User: The target is a putative sensory transduction regulator from Propionibacteriales: MDVRTSTQRRWLRSHLSTLLATITGEPVTADGDGDFPVRGLTSQAWVRPRTGDPWGVQVFATAARDVPARVAVLREINEQNAAHLGTRVYWVEGLVVVDCFVFADAVTEETLTAVVGRVLHLADSIGPVLTALHGGTTFHSASSASAA

The starting design is a 93-residue minibinder: SFENKSPEEKEEELLVAMTQAVAVGLEALRLAIKYKKKPSEETKELIEKALKELEKLYNEVKAKATPKDEKQVKALEALLKEAKEEAEKAFSQ

A model of the two together, with the target as the first chain:
Amino acid sequence: MDVRTSTQRRWLRSHLSTLLATITGEPVTADGDGDFPVRGLTSQAWVRPRTGDPWGVQVFATAARDVPARVAVLREINEQNAAHLGTRVYWVEGLVVVDCFVFADAVTEETLTAVVGRVLHLADSIGPVLTALHGGTTFHSASSASAA
Amino acid sequence: SFENKSPEEKEEELLVAMTQAVAVGLEALRLAIKYKKKPSEETKELIEKALKELEKLYNEVKAKATPKDEKQVKALEALLKEAKEEAEKAFSQ
């Protein structure tokens, strides 16, 4: 990793830490992977600084997990992608993921707030539907959270 | 057990259940509209699954709710009723 990439990563991480504290109203600390976690209602998101090409920020959320690979699931995902600009939804290894990318020079308080909000809102709306109809669980689930 | 949960944990579980219920209820309505435009056995089965899950989630919300949540519980009850009615109308067309 060269000096430019290391400098880009440090700047982006510091910038994200400042912005996310403002957006959420509390400090947000990067985890062991360098991702900044942001909790949804039923989903969980992370804000990931990406360096290199492209340089920017990926906001991604797990809407659901353990979702079976069915044509009906992929159809629903396709319908979501057709209905919503600026995000993508995909199934991978049982996970349903919503994400969006913002180029580094476009990352501001306003753009990050909008993207984090959009990603979480979509993930929170589709995860419960997919799991109710096809199986699996949302990232945060009422029934599994009560096990003692 | 659920009796040992903190007030914060109970509130979080209610919010999760409420979020799940609203999303499923809105999906049932969307599917009813889809069925009216293009009837299919697949869509009918999805509507029936959504309504079954919505009723389950509604009961979970009621069980977790306190008096301060009365407006939200009534709104969810109305959504359940509307979803059932729209599905019945769609199946009758």

Where do they meet?

Reply: Every structure and binding effect described here is a computational prediction, not a measurement. The binder's first helix lies against target Arg39, Leu41 and Thr42, a helical patch around Pro128, and the loop at His140 to Ala142. Its second helix reaches target Arg75, Ala132 and Leu133.

User: Should the binder mutation Glu27→Val be considered a gain in binding?

Reply: No, it is predicted to lose binding. Glu27, in the first helix, rests against target Val129, near the like-charged Glu76. Valine removes that repulsion, yet the candidate cannot be placed reliably on the target. A short, branched side chain may suit this position poorly.

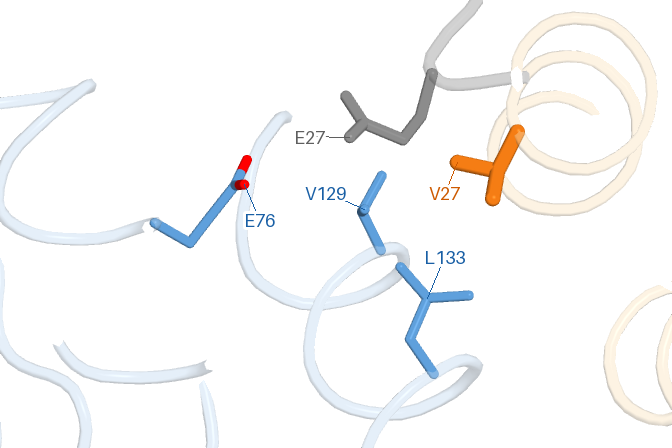
Glu27→Val, with the old side chain gray, the new one orange, and target Glu76, Val129 and Leu133 blue. In every panel, a dashed line is a polar contact in that particular model; the text follows the consensus of the predictions, so the two can differ.

User: After Ala50→Lys, does the binder attach better?

Reply: No, it is expected to attach less well. Ala50, in the second helix, just grazes target Leu133, and with lysine no dependable binding arrangement emerges. A long, charged side chain may fit badly beside that leucine.

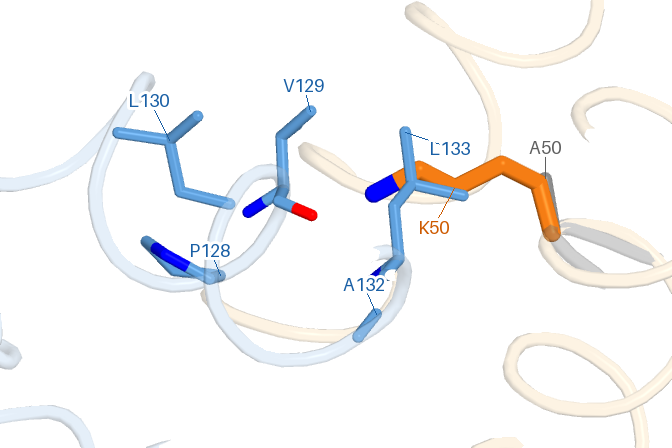
Ala50→Lys, laid onto the earlier pose, with target Val129, Ala132 and Leu133.

User: If Gln20→Lys/Glu53→Ala were the only difference, would binding remain the same?

Reply: No, predicted binding increases greatly, making this the best design so far. Lys20 keeps glutamine's contact with target Pro128 and also reaches Thr138, forming a hydrogen bond. Ala53 only brushes target Ala132, where glutamate packed, and binder Val16 loses target Ala142. The new hydrogen bond plausibly helps, but neither mutation is tested alone.

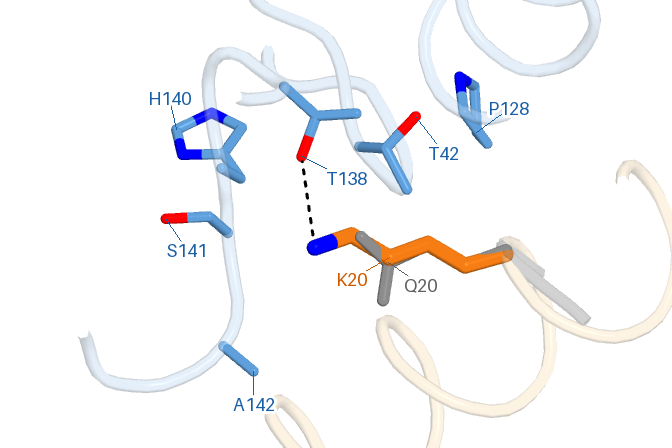
Gln20→Lys with target Thr42, Pro128 and Thr138.

User: Does adding Leu15→Val/Ala53→Lys make that design stick better?

Reply: No, modelled binding is worse. The binder sits differently: position 15 trades target Leu41 for Arg65 and Phe139. Position 53 leaves target Ala132 and hydrogen-bonds to the backbone of Asp33, near the like-charged Arg48. These new contacts apparently do not make up for the old arrangement.

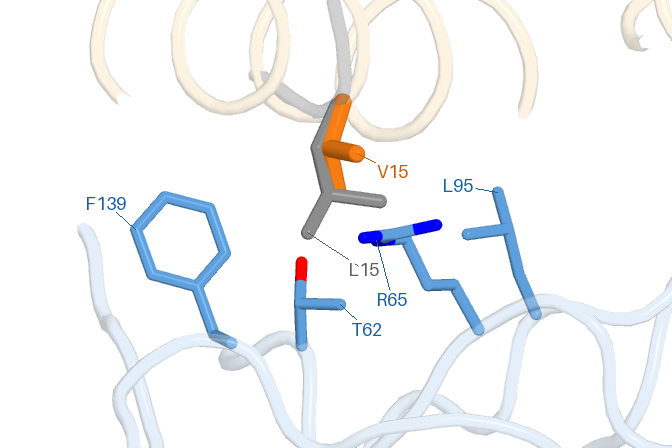
Leu15→Val, with the old binder laid onto the new pose, beside target Arg65 and Phe139.

User: Tell me whether Val16→Thr/Lys49→Phe affects binding.

Reply: It seems to: predicted binding weakens sharply. Val16 touches target Ser141, while Lys49 lies against target Leu133, near the positive Arg70. Threonine adds polarity and phenylalanine replaces a flexible, charged chain with a ring, but without a trustworthy pose the cause is unclear.

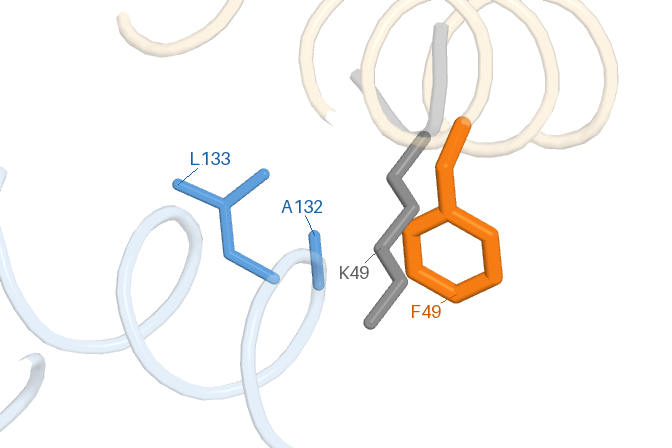
Lys49→Phe, laid onto the earlier pose, with target Ala132 and Leu133.

User: Is Ser1→Gly a favourable change?

Reply: It is predicted to be neutral, and is not kept. Neither residue makes lasting contact with the target from the binder's opening loop.

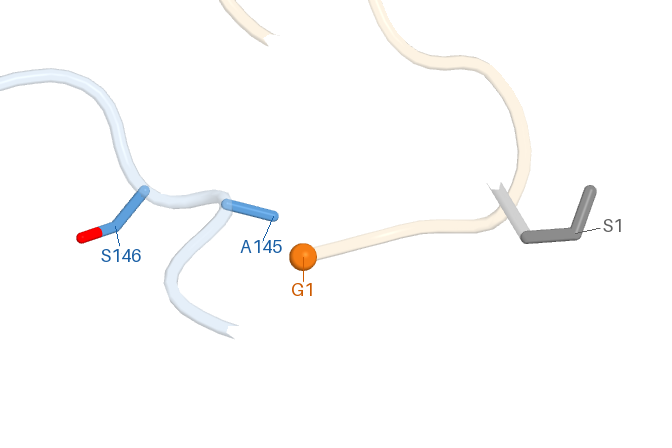
Ser1→Gly, with the old binder laid onto the new pose, beside target Ala145 and Ser146.

User: Does Leu15→Phe/Arg30→Gln count as a gain in binding?

Reply: No, the computed loss is large, and the binder's placement becomes uncertain. In the best design so far, Leu15 meets target Leu41 and Arg30 has no stable partner. Phenylalanine may be too bulky, though the arginine's loss could also matter.

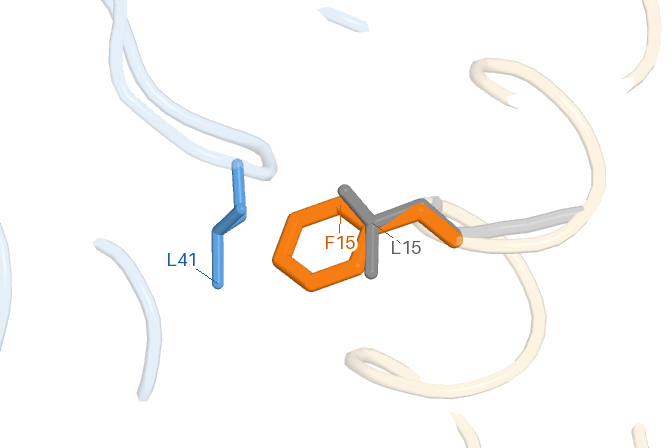
Leu15→Phe, laid onto the earlier pose, with target Leu41.

User: Does the binder attach better after Glu27→His?

Reply: Yes, it is predicted to attach better, and His27 is carried forward. It keeps the contact with target Val129 without a negative charge beside Glu76. Binder Lys34 gains a salt bridge to target Glu79 and binder Val16 regains target Ala142, while binder Leu46 leaves target Leu133. Since valine also removes the charge and fares worse, histidine's shape or polarity probably matters too.

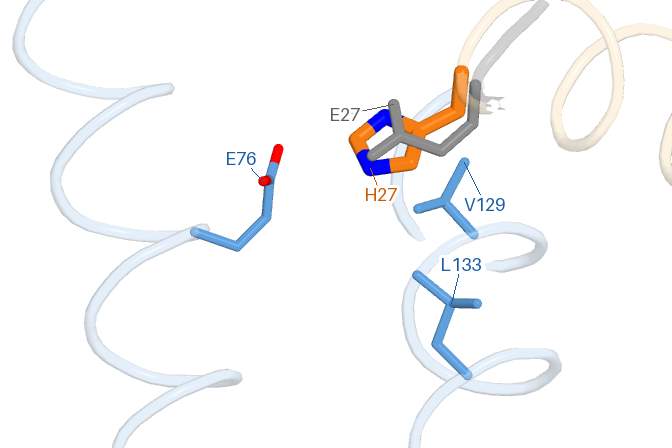
Glu27→His with target Glu76, Val129 and Leu133.

User: With Lys49→Leu/Ala50→Leu added, would binding stay the same?

Reply: No, it is expected to fall steeply. The repulsion between Lys49 and target Arg70 would go, but no convincing complex forms. As with lysine at 50, leucine may crowd target Leu133, which alanine only skims, although the paired mutation leaves that unproven.

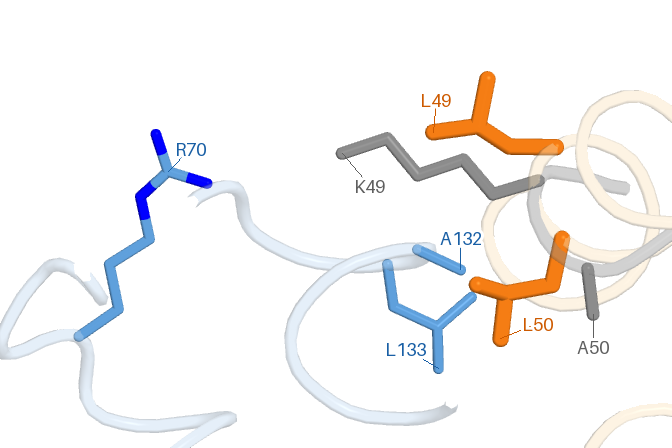
Lys49→Leu/Ala50→Leu, laid onto the earlier pose, with target Arg70, Ala132 and Leu133.

User: Does Leu15→Ala/Lys49→Glu make the binder stick better?

Reply: No, predicted binding is worse. Ala15 loses leucine's hydrophobic contact with target Leu41. Glu49 could in principle attract target Arg70, but it forms no salt bridge and only grazes Leu133.

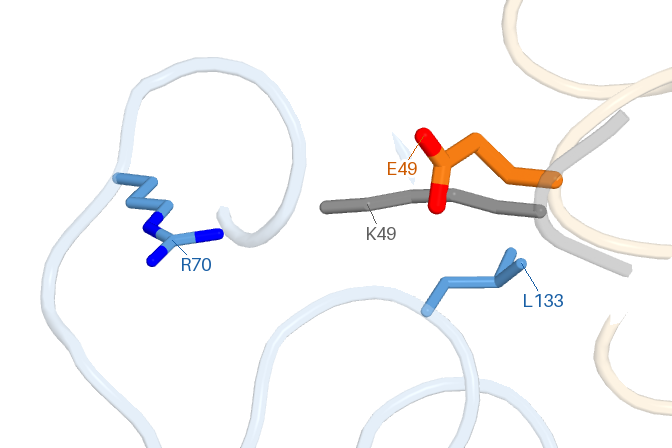
Lys49→Glu with target Arg70 and Leu133.

User: Tell me whether Glu13→Val/Val16→Ile affects binding.

Reply: It seems to: modelled binding improves, and both mutations are kept. Val13 touches target Ala142, as glutamate does. Ile16 retains target Ser141 and Ala142 and adds His140. More hydrophobic surface against this loop may explain the gain, though the two contributions cannot be separated.

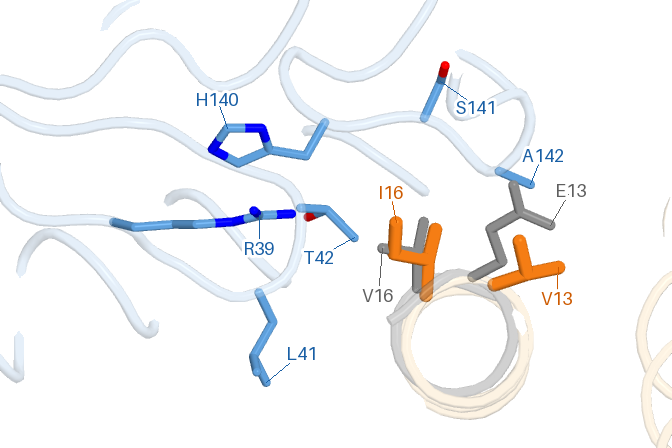
Glu13→Val/Val16→Ile with target His140, Ser141 and Ala142.

User: Is Lys5→Met favourable?

Reply: Its computed effect is neutral, so Lys5 stays. In the best design so far, this loop position has no steady hold on the target, and methionine adds none.

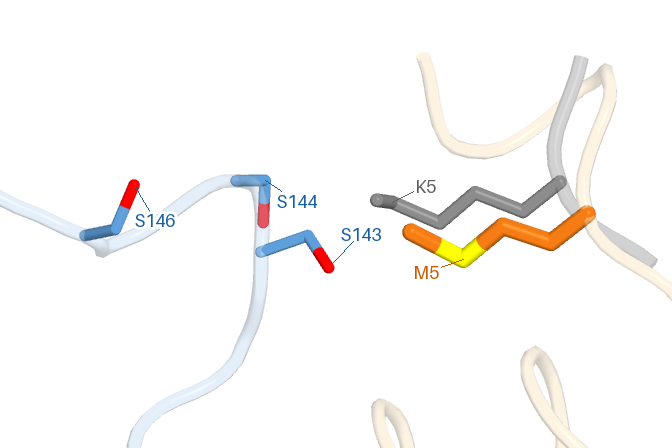
Lys5→Met with target Ser143, Ser144 and Ser146.

User: Is Glu12→Asp/Ala23→Pro a gain-of-binding candidate?

Reply: No, it is predicted to lose binding heavily. The shorter Asp12 loses the salt bridge to target Arg39, and Pro23 keeps target Pro128 but loses Ser125. The binder shifts: its Val24 meets target Pro128, while its Leu15 and Thr19 lose target Leu41 and Thr42, respectively. Proline may distort the first helix, compounding the lost charge pair.

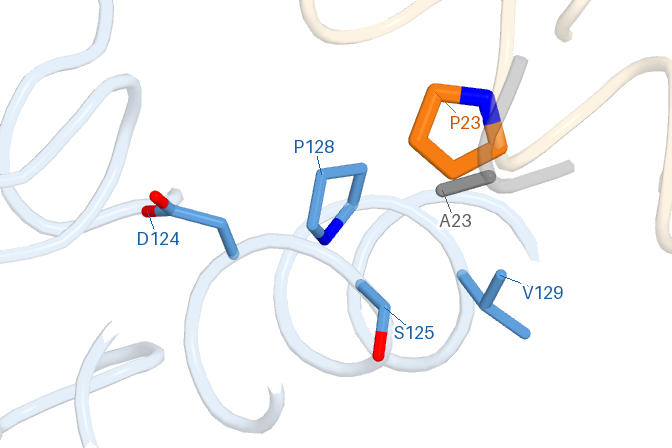
Ala23→Pro with target Ser125 and Pro128.

User: After Thr19→Glu/Lys49→Arg, does the binder attach better?

Reply: No, it is expected to attach far less well, with no reliable pose. Thr19 sits against target Leu41 and Thr42, where a larger, charged residue may be costly. Lys49 by now hydrogen-bonds to the backbone of target Leu133, and arginine might disturb that while still repelling Arg70. Either mutation could be responsible.

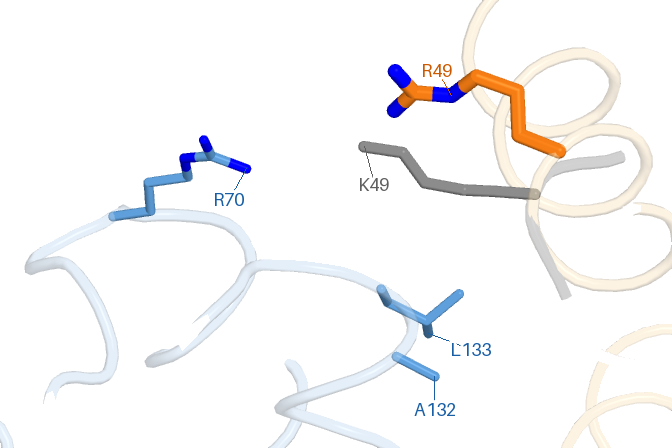
Lys49→Arg, laid onto the earlier pose, with target Arg70, Ala132 and Leu133.

User: If Val22→Gly were the only change, would binding remain the same?

Reply: No, predicted binding decreases. Neither residue steadily touches the target, so contacts do not explain it. Glycine's flexibility may destabilise the first helix.

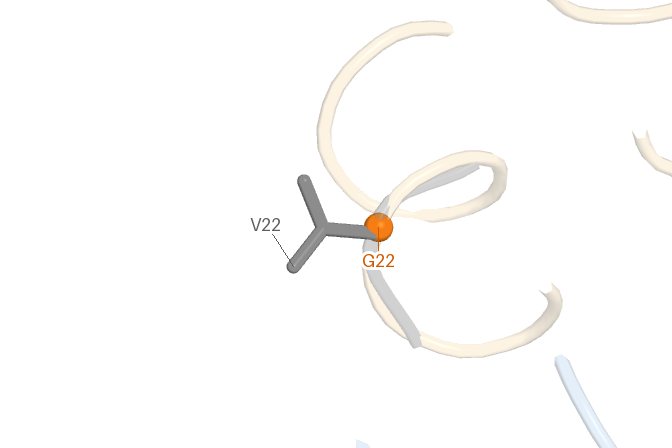
Val22→Gly, with no target residue close enough to be drawn.

User: Does Glu42→Asn make the binder stick better?

Reply: No, modelled binding is worse. Glu42, in the second helix, forms a salt bridge with target Arg75. The shorter, neutral asparagine has no lasting contact, which likely accounts for the loss.

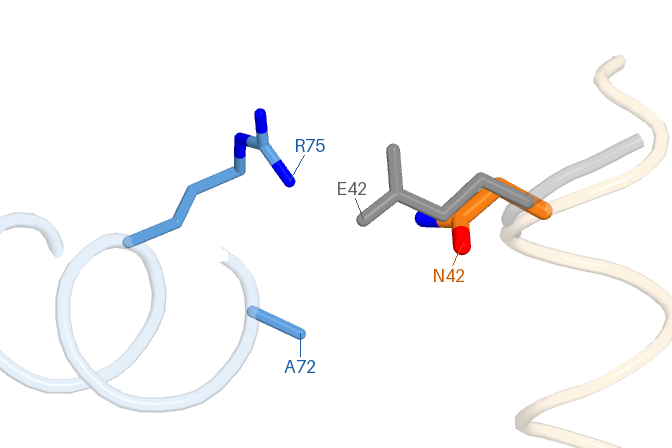
Glu42→Asn with target Ala72 and Arg75.

User: Which design is best overall?

Reply: The one carrying Glu13→Val/Val16→Ile/Gln20→Lys/Glu27→His/Glu53→Ala. It has a confidently modelled interface and is predicted to bind far better than the start. Its sequence is: SFENKSPEEKEEVLLIAMTKAVAVGLHALRLAIKYKKKPSEETKELIEKALKALEKLYNEVKAKATPKDEKQVKALEALLKEAKEEAEKAFSQ

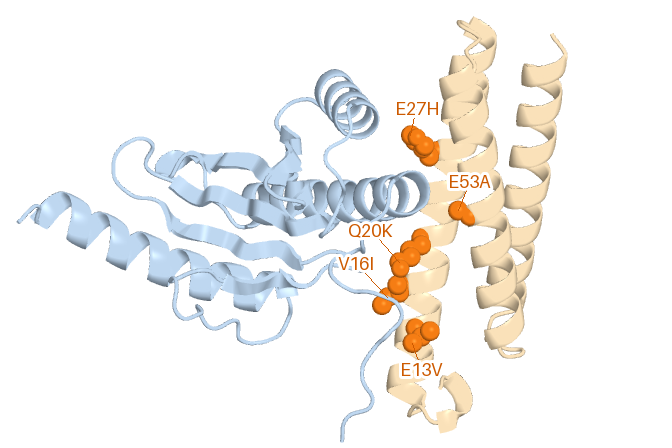
The final complex, with the target pale blue, the binder pale orange, and side chains that differ from the start as orange spheres.

User: What does this target want from a binder?

Reply: The predictions favour a first helix with aliphatic side chains at 13 and 16 against the target's His140 to Ala142 loop, and Leu15 and Thr19 against target Leu41. Further along, they favour a long Lys20 reaching target Thr138, a small Ala23 against Ser125 and Pro128, and histidine at 27 beside Val129. Salt bridges join binder Glu12, Lys34 and Glu42 to target Arg39, Glu79 and Arg75, respectively.

They disfavour valine at 27, lysine at 50, glycine at 22 and asparagine at 42. Paired mutations also caution, less directly, against proline at 23, glutamate at 19, leucine at 50, and replacing Leu15 or Lys49, even though that lysine sits near a like charge.